# Tuning a nanobody against a bacterial phytanoyl-CoA dioxygenase

The target is a bacterial phytanoyl-CoA dioxygenase: MRFPSPDAPGDDGWHVDASFPGDDPSSFFSWRMNVASRGRALLMLFLFSDVGEDDAPTRLRVGSHQDIARLLEPQGDAGLSFMDVAGKVDVSAHREVAFATGEAGTVYLCHPFLVHAAQPHRGTRPKFMAQPPLLSSSAFQVRRTDGLDSPLERSIRLALERTA

The starting binder is a nanobody (VHH): QVQLQESGGGLVQAGDSLRLSCAASGRTFSNYEMGWFRQAPGKEREFVAASSGSTKYADSVKGRFTISRNNAKNTVYLQMNSLKPEDTAVYYCVAVRRLTYGGELTGSPTLYWGQGTQVTVSS

The predicted pose of the binder on its target:
């Protein structure tokens, strides 16, 4: 939920959501992600109110999941912490930015590696939205040999085949 | 919501000490884990220190930097001793909501960054 405010929000930094705990599950600074998206299947944005361009829509770096896949791959299964990735999101700075606008009932289904950010609310009506996680019981198989890639697995594989 | 303002940066010489402060305003400060990151020119933002259930430090600053907090003042500190030219950076305070028991991920994390304070260490 976000209300109109003259104050700058502190939470408008670009980031990718973490998906599994590290060495201290009770501390968010220990939470991590890896190229197989261990623990997370999707990023989802649910709009419970109408969200126009001035109503603080979530900002999305379109295609940035590819840059993040390339960032994570050399790190192996250990991956990177949420905060480490947040410090490296400039790998996606060239990507076009879109706004997650829509009528109440709109759902955005996004790649788990999609770089996104909040923004200031410059409109007149409250924004009601949620980002419930879609968790997974198994990691993505990004190097499958059976041709049965999900769309998410395929997007990672193709990004890795296109060297930066 | 939490708003963060860093202070205490400046120009110092190698070997000197500085103490950075980060004042938090808004909601209850005790529900947040606090940390410090830094970004040198032309480099990526990197972890420095965190105060959560325990303290945690980047290897490059262990033994020289100490994170502490005063919940009554809603303030977190970074004491920086034996400063080196490679410590030159903009230092950012960060706050993230403390996870519940079990460490369960319940959605996109809410985290807040400060505006940054410049630390310059000359040789």
């Amino acid at each position: 939920m976000r209300f109109p405010s003259p104050d700058a929000p502190g939470d408008d930094g670009w980031h990718v959501d973490a998906s599994f705990p590290g060495d201290d599950p009770s501390s968010f600074f220990s939470w991590r992600m890896n190229v197989a998206s261990r623990g997370r299947a999707l990023l989802m944005l649910f709009l419970f109110s109408d969200v126009g361009e001035d109503d603080a829509p979530t900002r999305l770096r379109v295609g940035s999941h590819q840059d993040i896949a390339r960032l994570l791959e050399p790190q192996g299964d250990a991956g990177l912490s949420f905060m480490d990735v947040a410090g490296k999101v400039d790998v996606s700075a060239h990507r076009e930015v879109a706004f997650a606008t829509g009528e109440a009932g709109t759902v955005y289904l996004c790649h788990p590696f999609l770089v996104h950010a909040a923004q200031p609310h410059r409109g007149t009506r409250p924004k009601f939205m949620a980002q419930p996680p879609l968790l997974s019981s198994s990691a993505f198989q990004v190097r499958r040999t059976d041709g049965l890639d999900s769309p998410l697995e395929r997007s990672i594989r193709l990004a890795l085949e296109r060297t930066a | 919501q939490v708003q963060l303002q860093e202070s205490g940066g400046g120009l110092v010489q190698a070997g000197d000490s500085l103490r950075l402060s980060c004042a938090a305003s808004g909601r209850t400060f005790s529900n947040y884990e606090m940390g410090w990151f830094r970004q040198a020119p032309g480099k990526e933002r990197e972890f420095v220190a965190a105060s959560s259930g325990s303290t945690k430090y980047a290897d490059s600053v262990k033994g020289r930097f100490t994170i502490s907090r005063n919940n009554a003042k809603n303030t977190v500190y970074l004491q920086m001793n034996s400063l080196k030219p490679e410590d030159t950076a903009v230092y950012y305070c960060v706050a993230v909501r403390r996870l519940t028991y079990g460490g369960e991920l319940t959605g996109s994390p809410t985290l807040y960054w400060g505006q940054g304070t410049q630390v310059t260490v000359s040789s």

The site combines helical target residues, including F28, F29, F82 and M83, with surrounding loops. At the start, the nanobody covers those four hydrophobic side chains mainly with CDR3 residues V94, V96, P109 and L111, helped by A50, F37 and W113. Its E33 and S108 hydrogen-bond to the target's S27 and D17 respectively, and its E44 forms a salt bridge with the target's K88.

Every binding verdict here is computed from a predicted structure, so nothing is measured. Each mutant is built on, and compared with, the best sequence so far, called the working design. Numbering runs sequentially along each chain rather than following an antibody scheme.

## G35->S and Y112->P

Combining G35->S in CDR1 with Y112->P in CDR3 is predicted to impair binding, so neither is kept. G35 only grazes the target's F29, while Y112 rests against the target's G10 and D11. The mutant cannot be placed reliably. Proline removes an aromatic surface and restricts the backbone, but serine could share the blame.

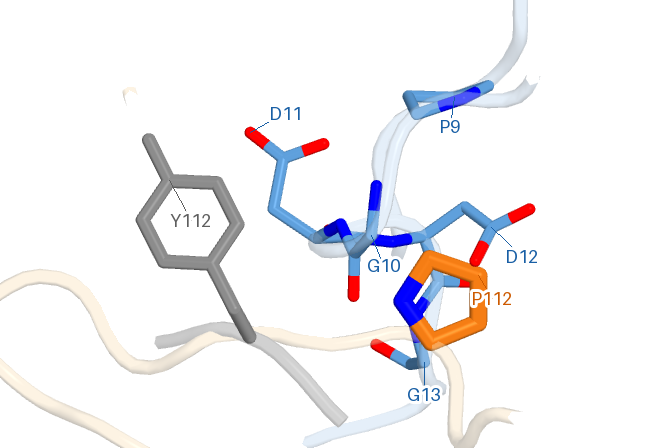
Y112->P laid onto the earlier pose beside target residues P9 to G13, with the old side chain gray, the new one orange and the target's residues blue. Each close-up shows one of several predicted models, with close polar atoms joined by dashes; the text counts only contacts that most of the models share.

## P109->K

This CDR3 substitution is predicted to impair binding and is dropped. Proline sits against the target's F28 and F82. Lysine keeps F28 and gains a salt bridge to the target's D17, but leaves F82, and packing against target residues W31, M83 and K88 is reduced elsewhere. The new charge pair apparently cannot repay those losses.

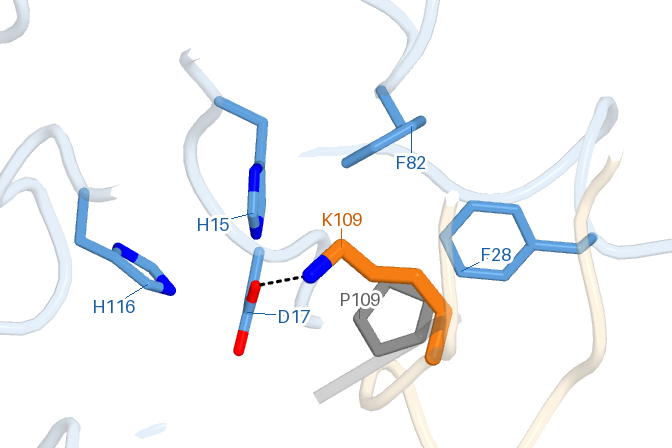
P109->K with target residues D17, F28 and F82.

## M34->F

Predicted binding is essentially unchanged by M34->F in CDR1, so methionine stays. Either side chain merely brushes the target's F29. The pose shifts, costing the framework its salt bridge to the target's K88 and its contacts with neighboring G87, with little apparent consequence.

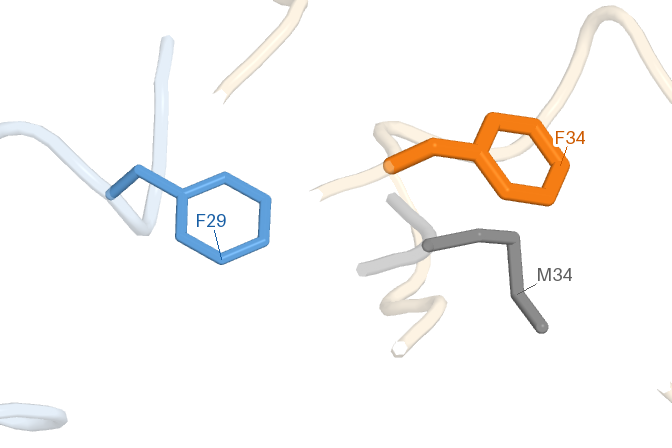
M34->F beside the target's F29.

## V96->I

V96->I in CDR3 makes no real difference to predicted binding. Both branched side chains lie against the target's F28 and F29, so the extra carbon finds no new partner. The working design keeps valine.

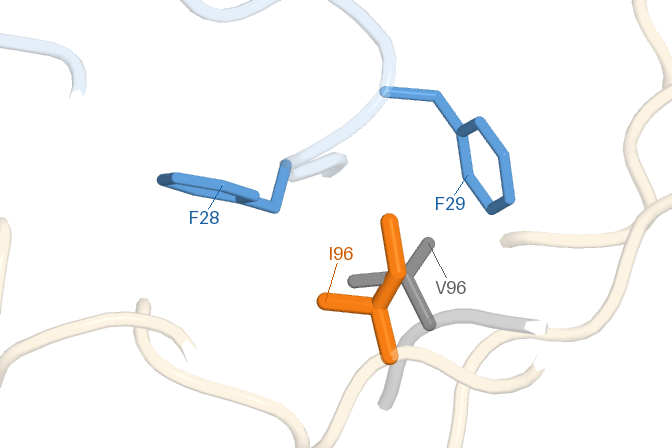
V96->I with the target's F28 and F29.

## E33->Q

E33->Q in CDR1 is predicted to improve binding and enters the working design. Glutamate contacts the target's S27 and F29, with hydrogen bonds to S27 and the F28 backbone. Glutamine bonds to the target backbone at both S26 and F28. Its amide can donate as well as accept hydrogen bonds, and removing a charge beside aromatic rings may help.

The pose also shifts. The binder's F37 reaches the target's F29 and its S54 bonds to the target's D24, while its R45 lets go of the target's G87.

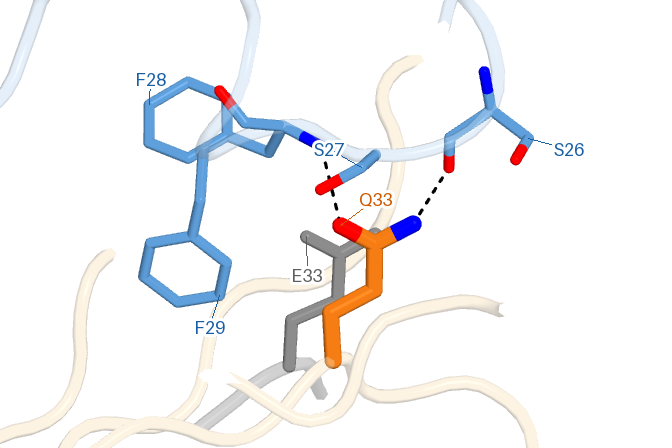
E33->Q with target residues S26, S27, F28 and F29.

## T106->S

With T106->S in CDR3, predicted binding stays about level, and threonine is retained. Both residues make only glancing contact with the target's R40. Elsewhere the binder gains a hydrogen bond to the target's H15 and packing against its M83, a reminder that added contacts need not bring a benefit.

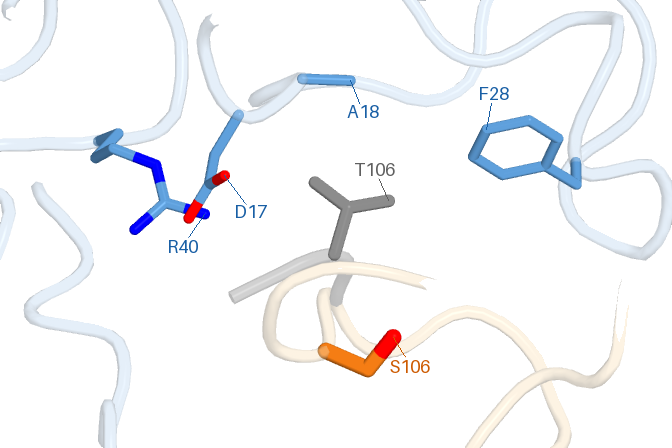
T106->S near target residues D17, A18 and R40.

## Q33->F

Phenylalanine at CDR1 position 33 is predicted to impair binding severely, so Q33 remains. The mutant has no dependable pose. Its ring cannot replace glutamine's hydrogen bonds to the target's S26 and F28 backbone, and it may be too bulky and rigid for this spot.

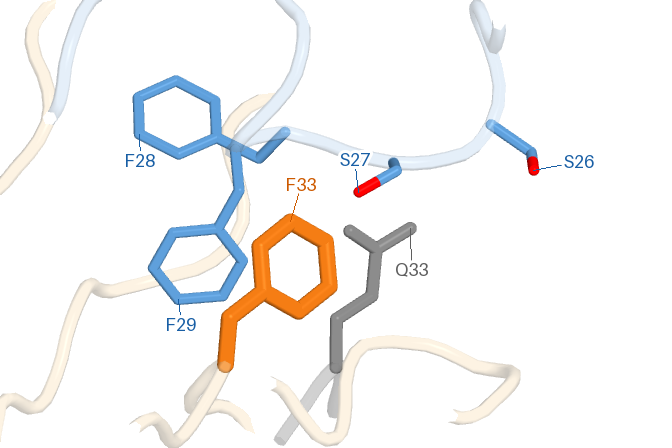
Q33->F with target residues S26 to F29.

## G53->S and P109->A

Together, G53->S in CDR2 and P109->A in CDR3 are predicted to improve binding, and both are carried forward. In a shifted pose, S53 hydrogen-bonds to the target's D24 and S26, where glycine has no consistent partner. A109 keeps the target's F28, gives up F82 and makes a backbone hydrogen bond to the target's H15.

Alanine frees the backbone NH that proline lacks without bringing lysine's length and charge, which may suit this position. This mutant alone cannot divide the credit.

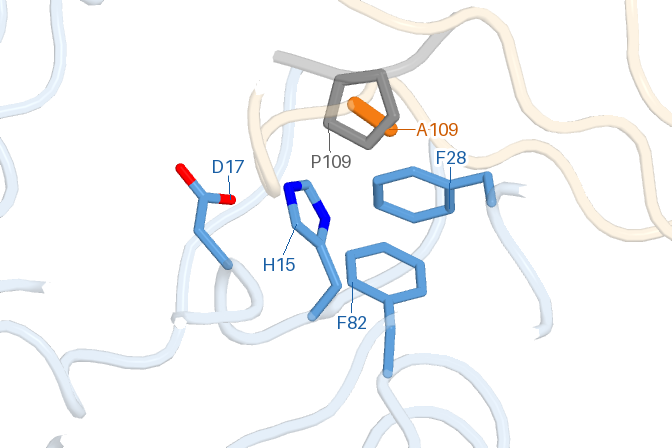
P109->A with target residues H15, D17, F28 and F82.

## S53->P

S53->P in CDR2 is predicted to leave binding much as it is, and is not adopted. Proline still touches the target's S26 but loses serine's hydrogen bonds to D24 and S26. Either those bonds matter little, or a new salt bridge from the binder's K56 to the target's D24 compensates.

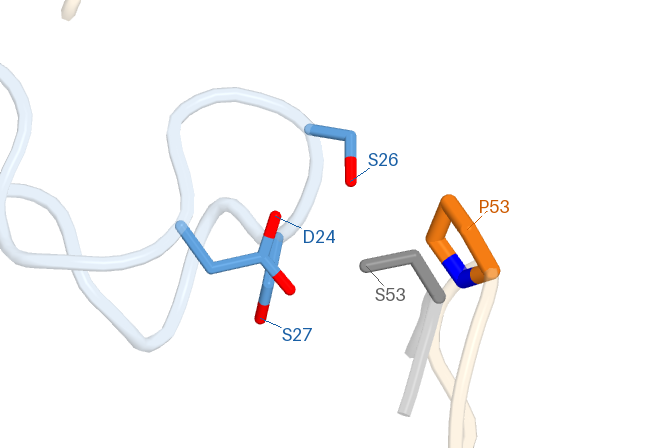
S53->P beside the target's D24, S26 and S27.

## L105->Y

Little changes in predicted binding with L105->Y in CDR3, so leucine stays. In this pose it skims the target's P25, S26 and W31, and tyrosine skims only W31. Putting one aromatic ring near another does not guarantee useful stacking.

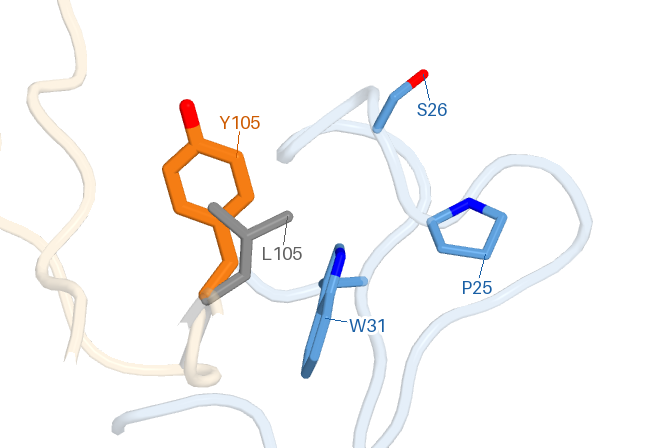
L105->Y near the target's P25, S26 and W31.

## L111->I

Swapping leucine for its isomer in CDR3 is predicted to improve binding, and I111 joins the working design. Leucine contacts the target's G13, F82 and M83 and shares a backbone hydrogen bond with G13. Isoleucine trades G13 for the target's F28 while keeping F82 and M83.

Branching closer to the backbone may fit this surface better or settle the loop. Elsewhere, the binder's T110 gains contact with the target's D11, although its Q33 loses some packing.

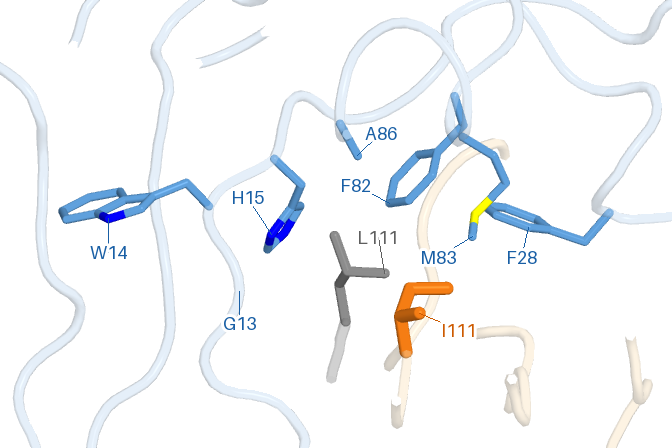
L111->I among target residues G13, H15, F28, F82 and M83.

## S108->G

Removing this CDR3 side chain is predicted to impair binding, so serine is kept. S108 hydrogen-bonds to the target's D17 and R40, whereas glycine hardly reaches either. A small hydroxyl that both donates and accepts seems well suited to these oppositely charged partners. Glycine may also loosen the loop.

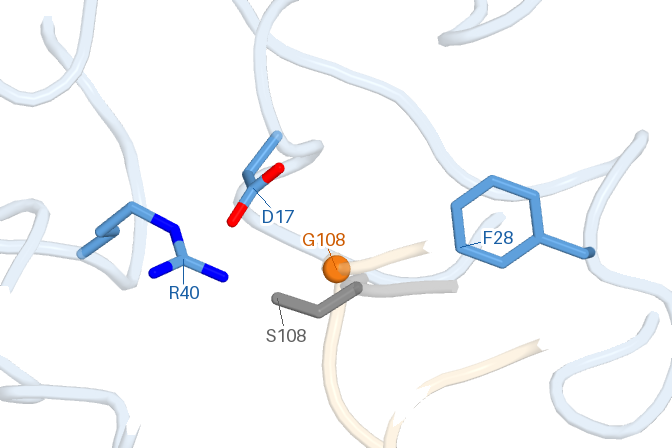
S108->G with the target's D17, F28 and R40.

## Y101->L

Y101->L, also in CDR3, is predicted to impair binding and is set aside. Tyrosine lies along the target's Q131, P132 and P133 and hydrogen-bonds to the Q131 backbone. Leucine retains only P133. Aromatic rings sit well against prolines, so the loss probably reflects both the missing ring and the missing hydroxyl.

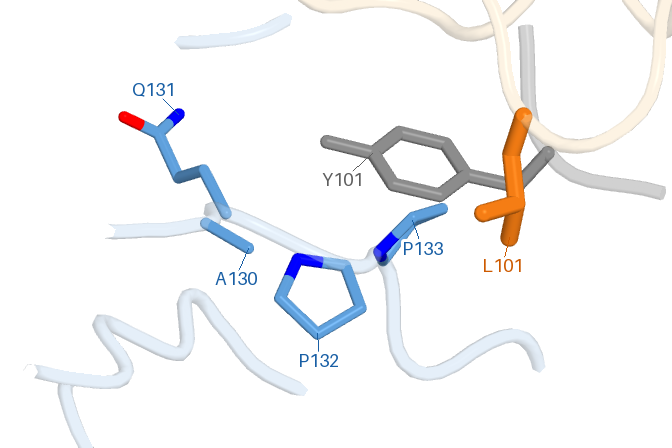
Y101->L beside target residues A130 to P133.

## Q33->L

Leucine at CDR1 position 33 is predicted to improve binding and is carried forward. Glutamine's hydrogen bonds to the target's S26 and F28 backbone give way to hydrophobic contact with F28 and F29. The pose shifts, bringing framework residues F37 and R45 against the target's G87, and F47 against its M83. The binder's S52 loses its hold on the target's S27.

Taken together, glutamate, glutamine, phenylalanine and leucine suggest a preference for a medium-sized, uncharged side chain. Since leucine does without the hydrogen bonds, phenylalanine's problem is more likely its size or shape.

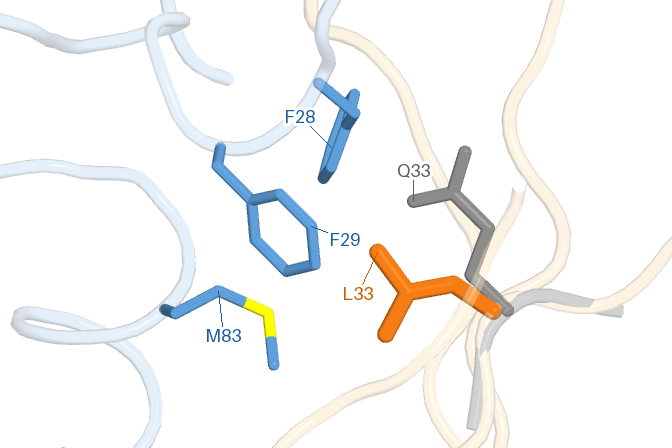
Q33->L with the target's F28, F29 and M83, the old binder laid onto the new pose.

## T55->D and S108->W

Pairing T55->D in CDR2 with S108->W in CDR3 is predicted to impair binding sharply, and both are discarded. No trustworthy pose emerges. Tryptophan puts a large ring where serine bonds to the target's D17 and R40, while aspartate adds a charge where threonine grazes the target's F29. The earlier glycine mutant makes position 108 a reasonable suspect, but either substitution could contribute.

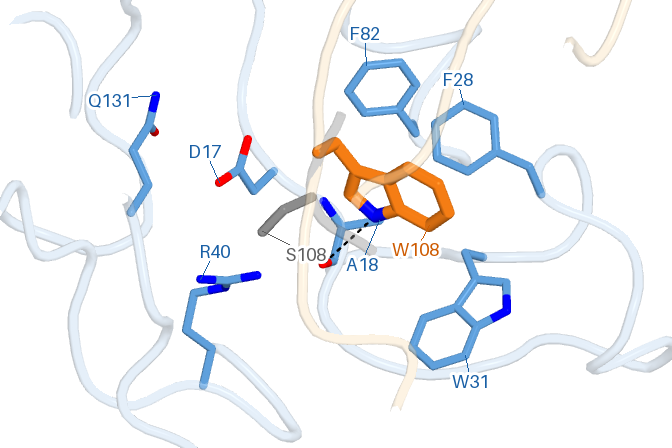
S108->W among target residues including D17, F28, W31 and R40.

## S52->T and I111->V

S52->T in CDR2 plus I111->V in CDR3 is predicted to impair binding greatly, leaving the working design unchanged. Threonine makes fuller contact with the target's F29 than serine does. I111, in the current pose, lies against the target's G13 and H15 and shares a backbone hydrogen bond with G13. Valine loses these and contacts the target's F82 instead.

Framework contacts with the target's G87 and M83 also drop away. Losing the grip on the G13 loop is a plausible cause, though neither substitution is tested alone.

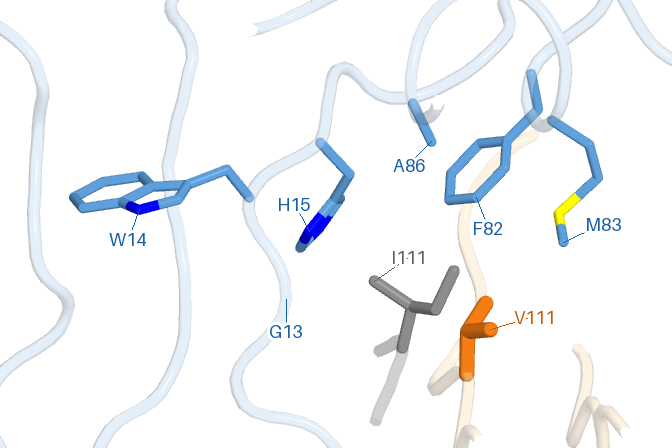
I111->V with target residues G13, H15, F82 and M83.

## S53->G

Restoring glycine in CDR2 has no appreciable effect on predicted binding, so serine stays. Neither residue contacts the target consistently in the current pose. This hints that P109->A is the more lasting half of the earlier pair, although the pose has moved since then.

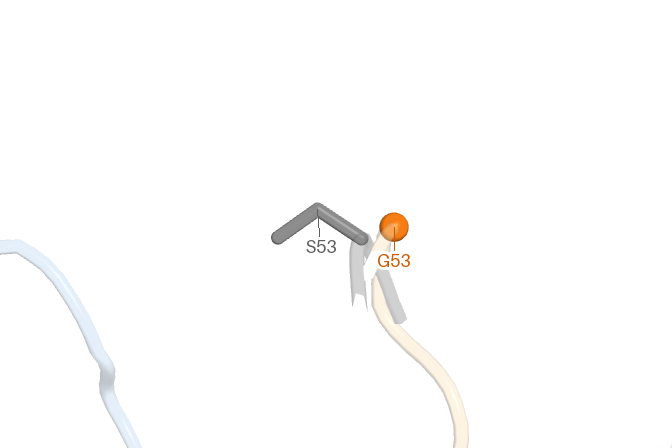
S53->G, with no target residue close enough to draw.

## The final design

The best design carries E33->L, G53->S, P109->A and L111->I. It is predicted to bind far better than the start, with a confidently modelled interface.

Its sequence is: QVQLQESGGGLVQAGDSLRLSCAASGRTFSNYLMGWFRQAPGKEREFVAASSSSTKYADSVKGRFTISRNNAKNTVYLQMNSLKPEDTAVYYCVAVRRLTYGGELTGSATIYWGQGTQVTVSS

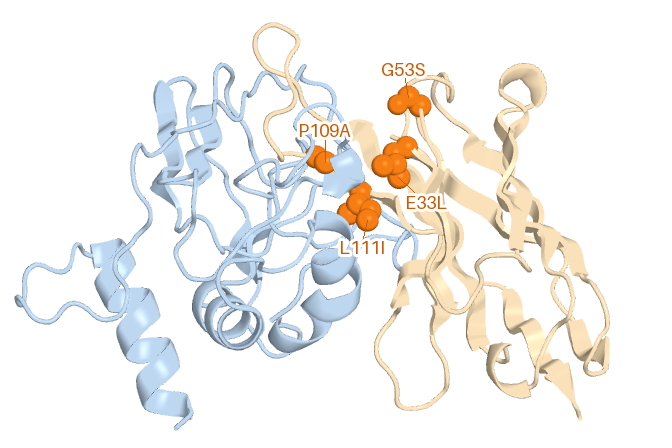
The final complex, with the target pale blue, the binder pale orange and the side chains that differ from the start as orange spheres.

## What this target wants from a binder

The predictions favor compact hydrophobic side chains over the target's F28, F29, F82 and M83. The binder's L33, A50, V96 and A109 supply these, supported by framework aromatics F37 and F47. Of the residues tried, leucine does best at 33, and alanine appears to suit 109.

Along the target's loops, the models favor a closely fitted CDR3. The backbones of binder residues G107, A109 and I111 hydrogen-bond to the target's A18, H15 and G13 respectively. Serine is preferred at 108, where it links the target's D17 and R40, and isoleucine at 111. Tyrosine at 101 is worth keeping, although its contacts are not prominent in the final pose. The substitutions tried singly at binder positions 34, 53, 96, 105 and 106 change little.

The predictions argue against glutamate or phenylalanine at 33, lysine at 109, glycine at 108 and leucine at 101. Tryptophan at 108, valine at 111 and proline at 112 also deserve caution, though each is seen only alongside a second substitution.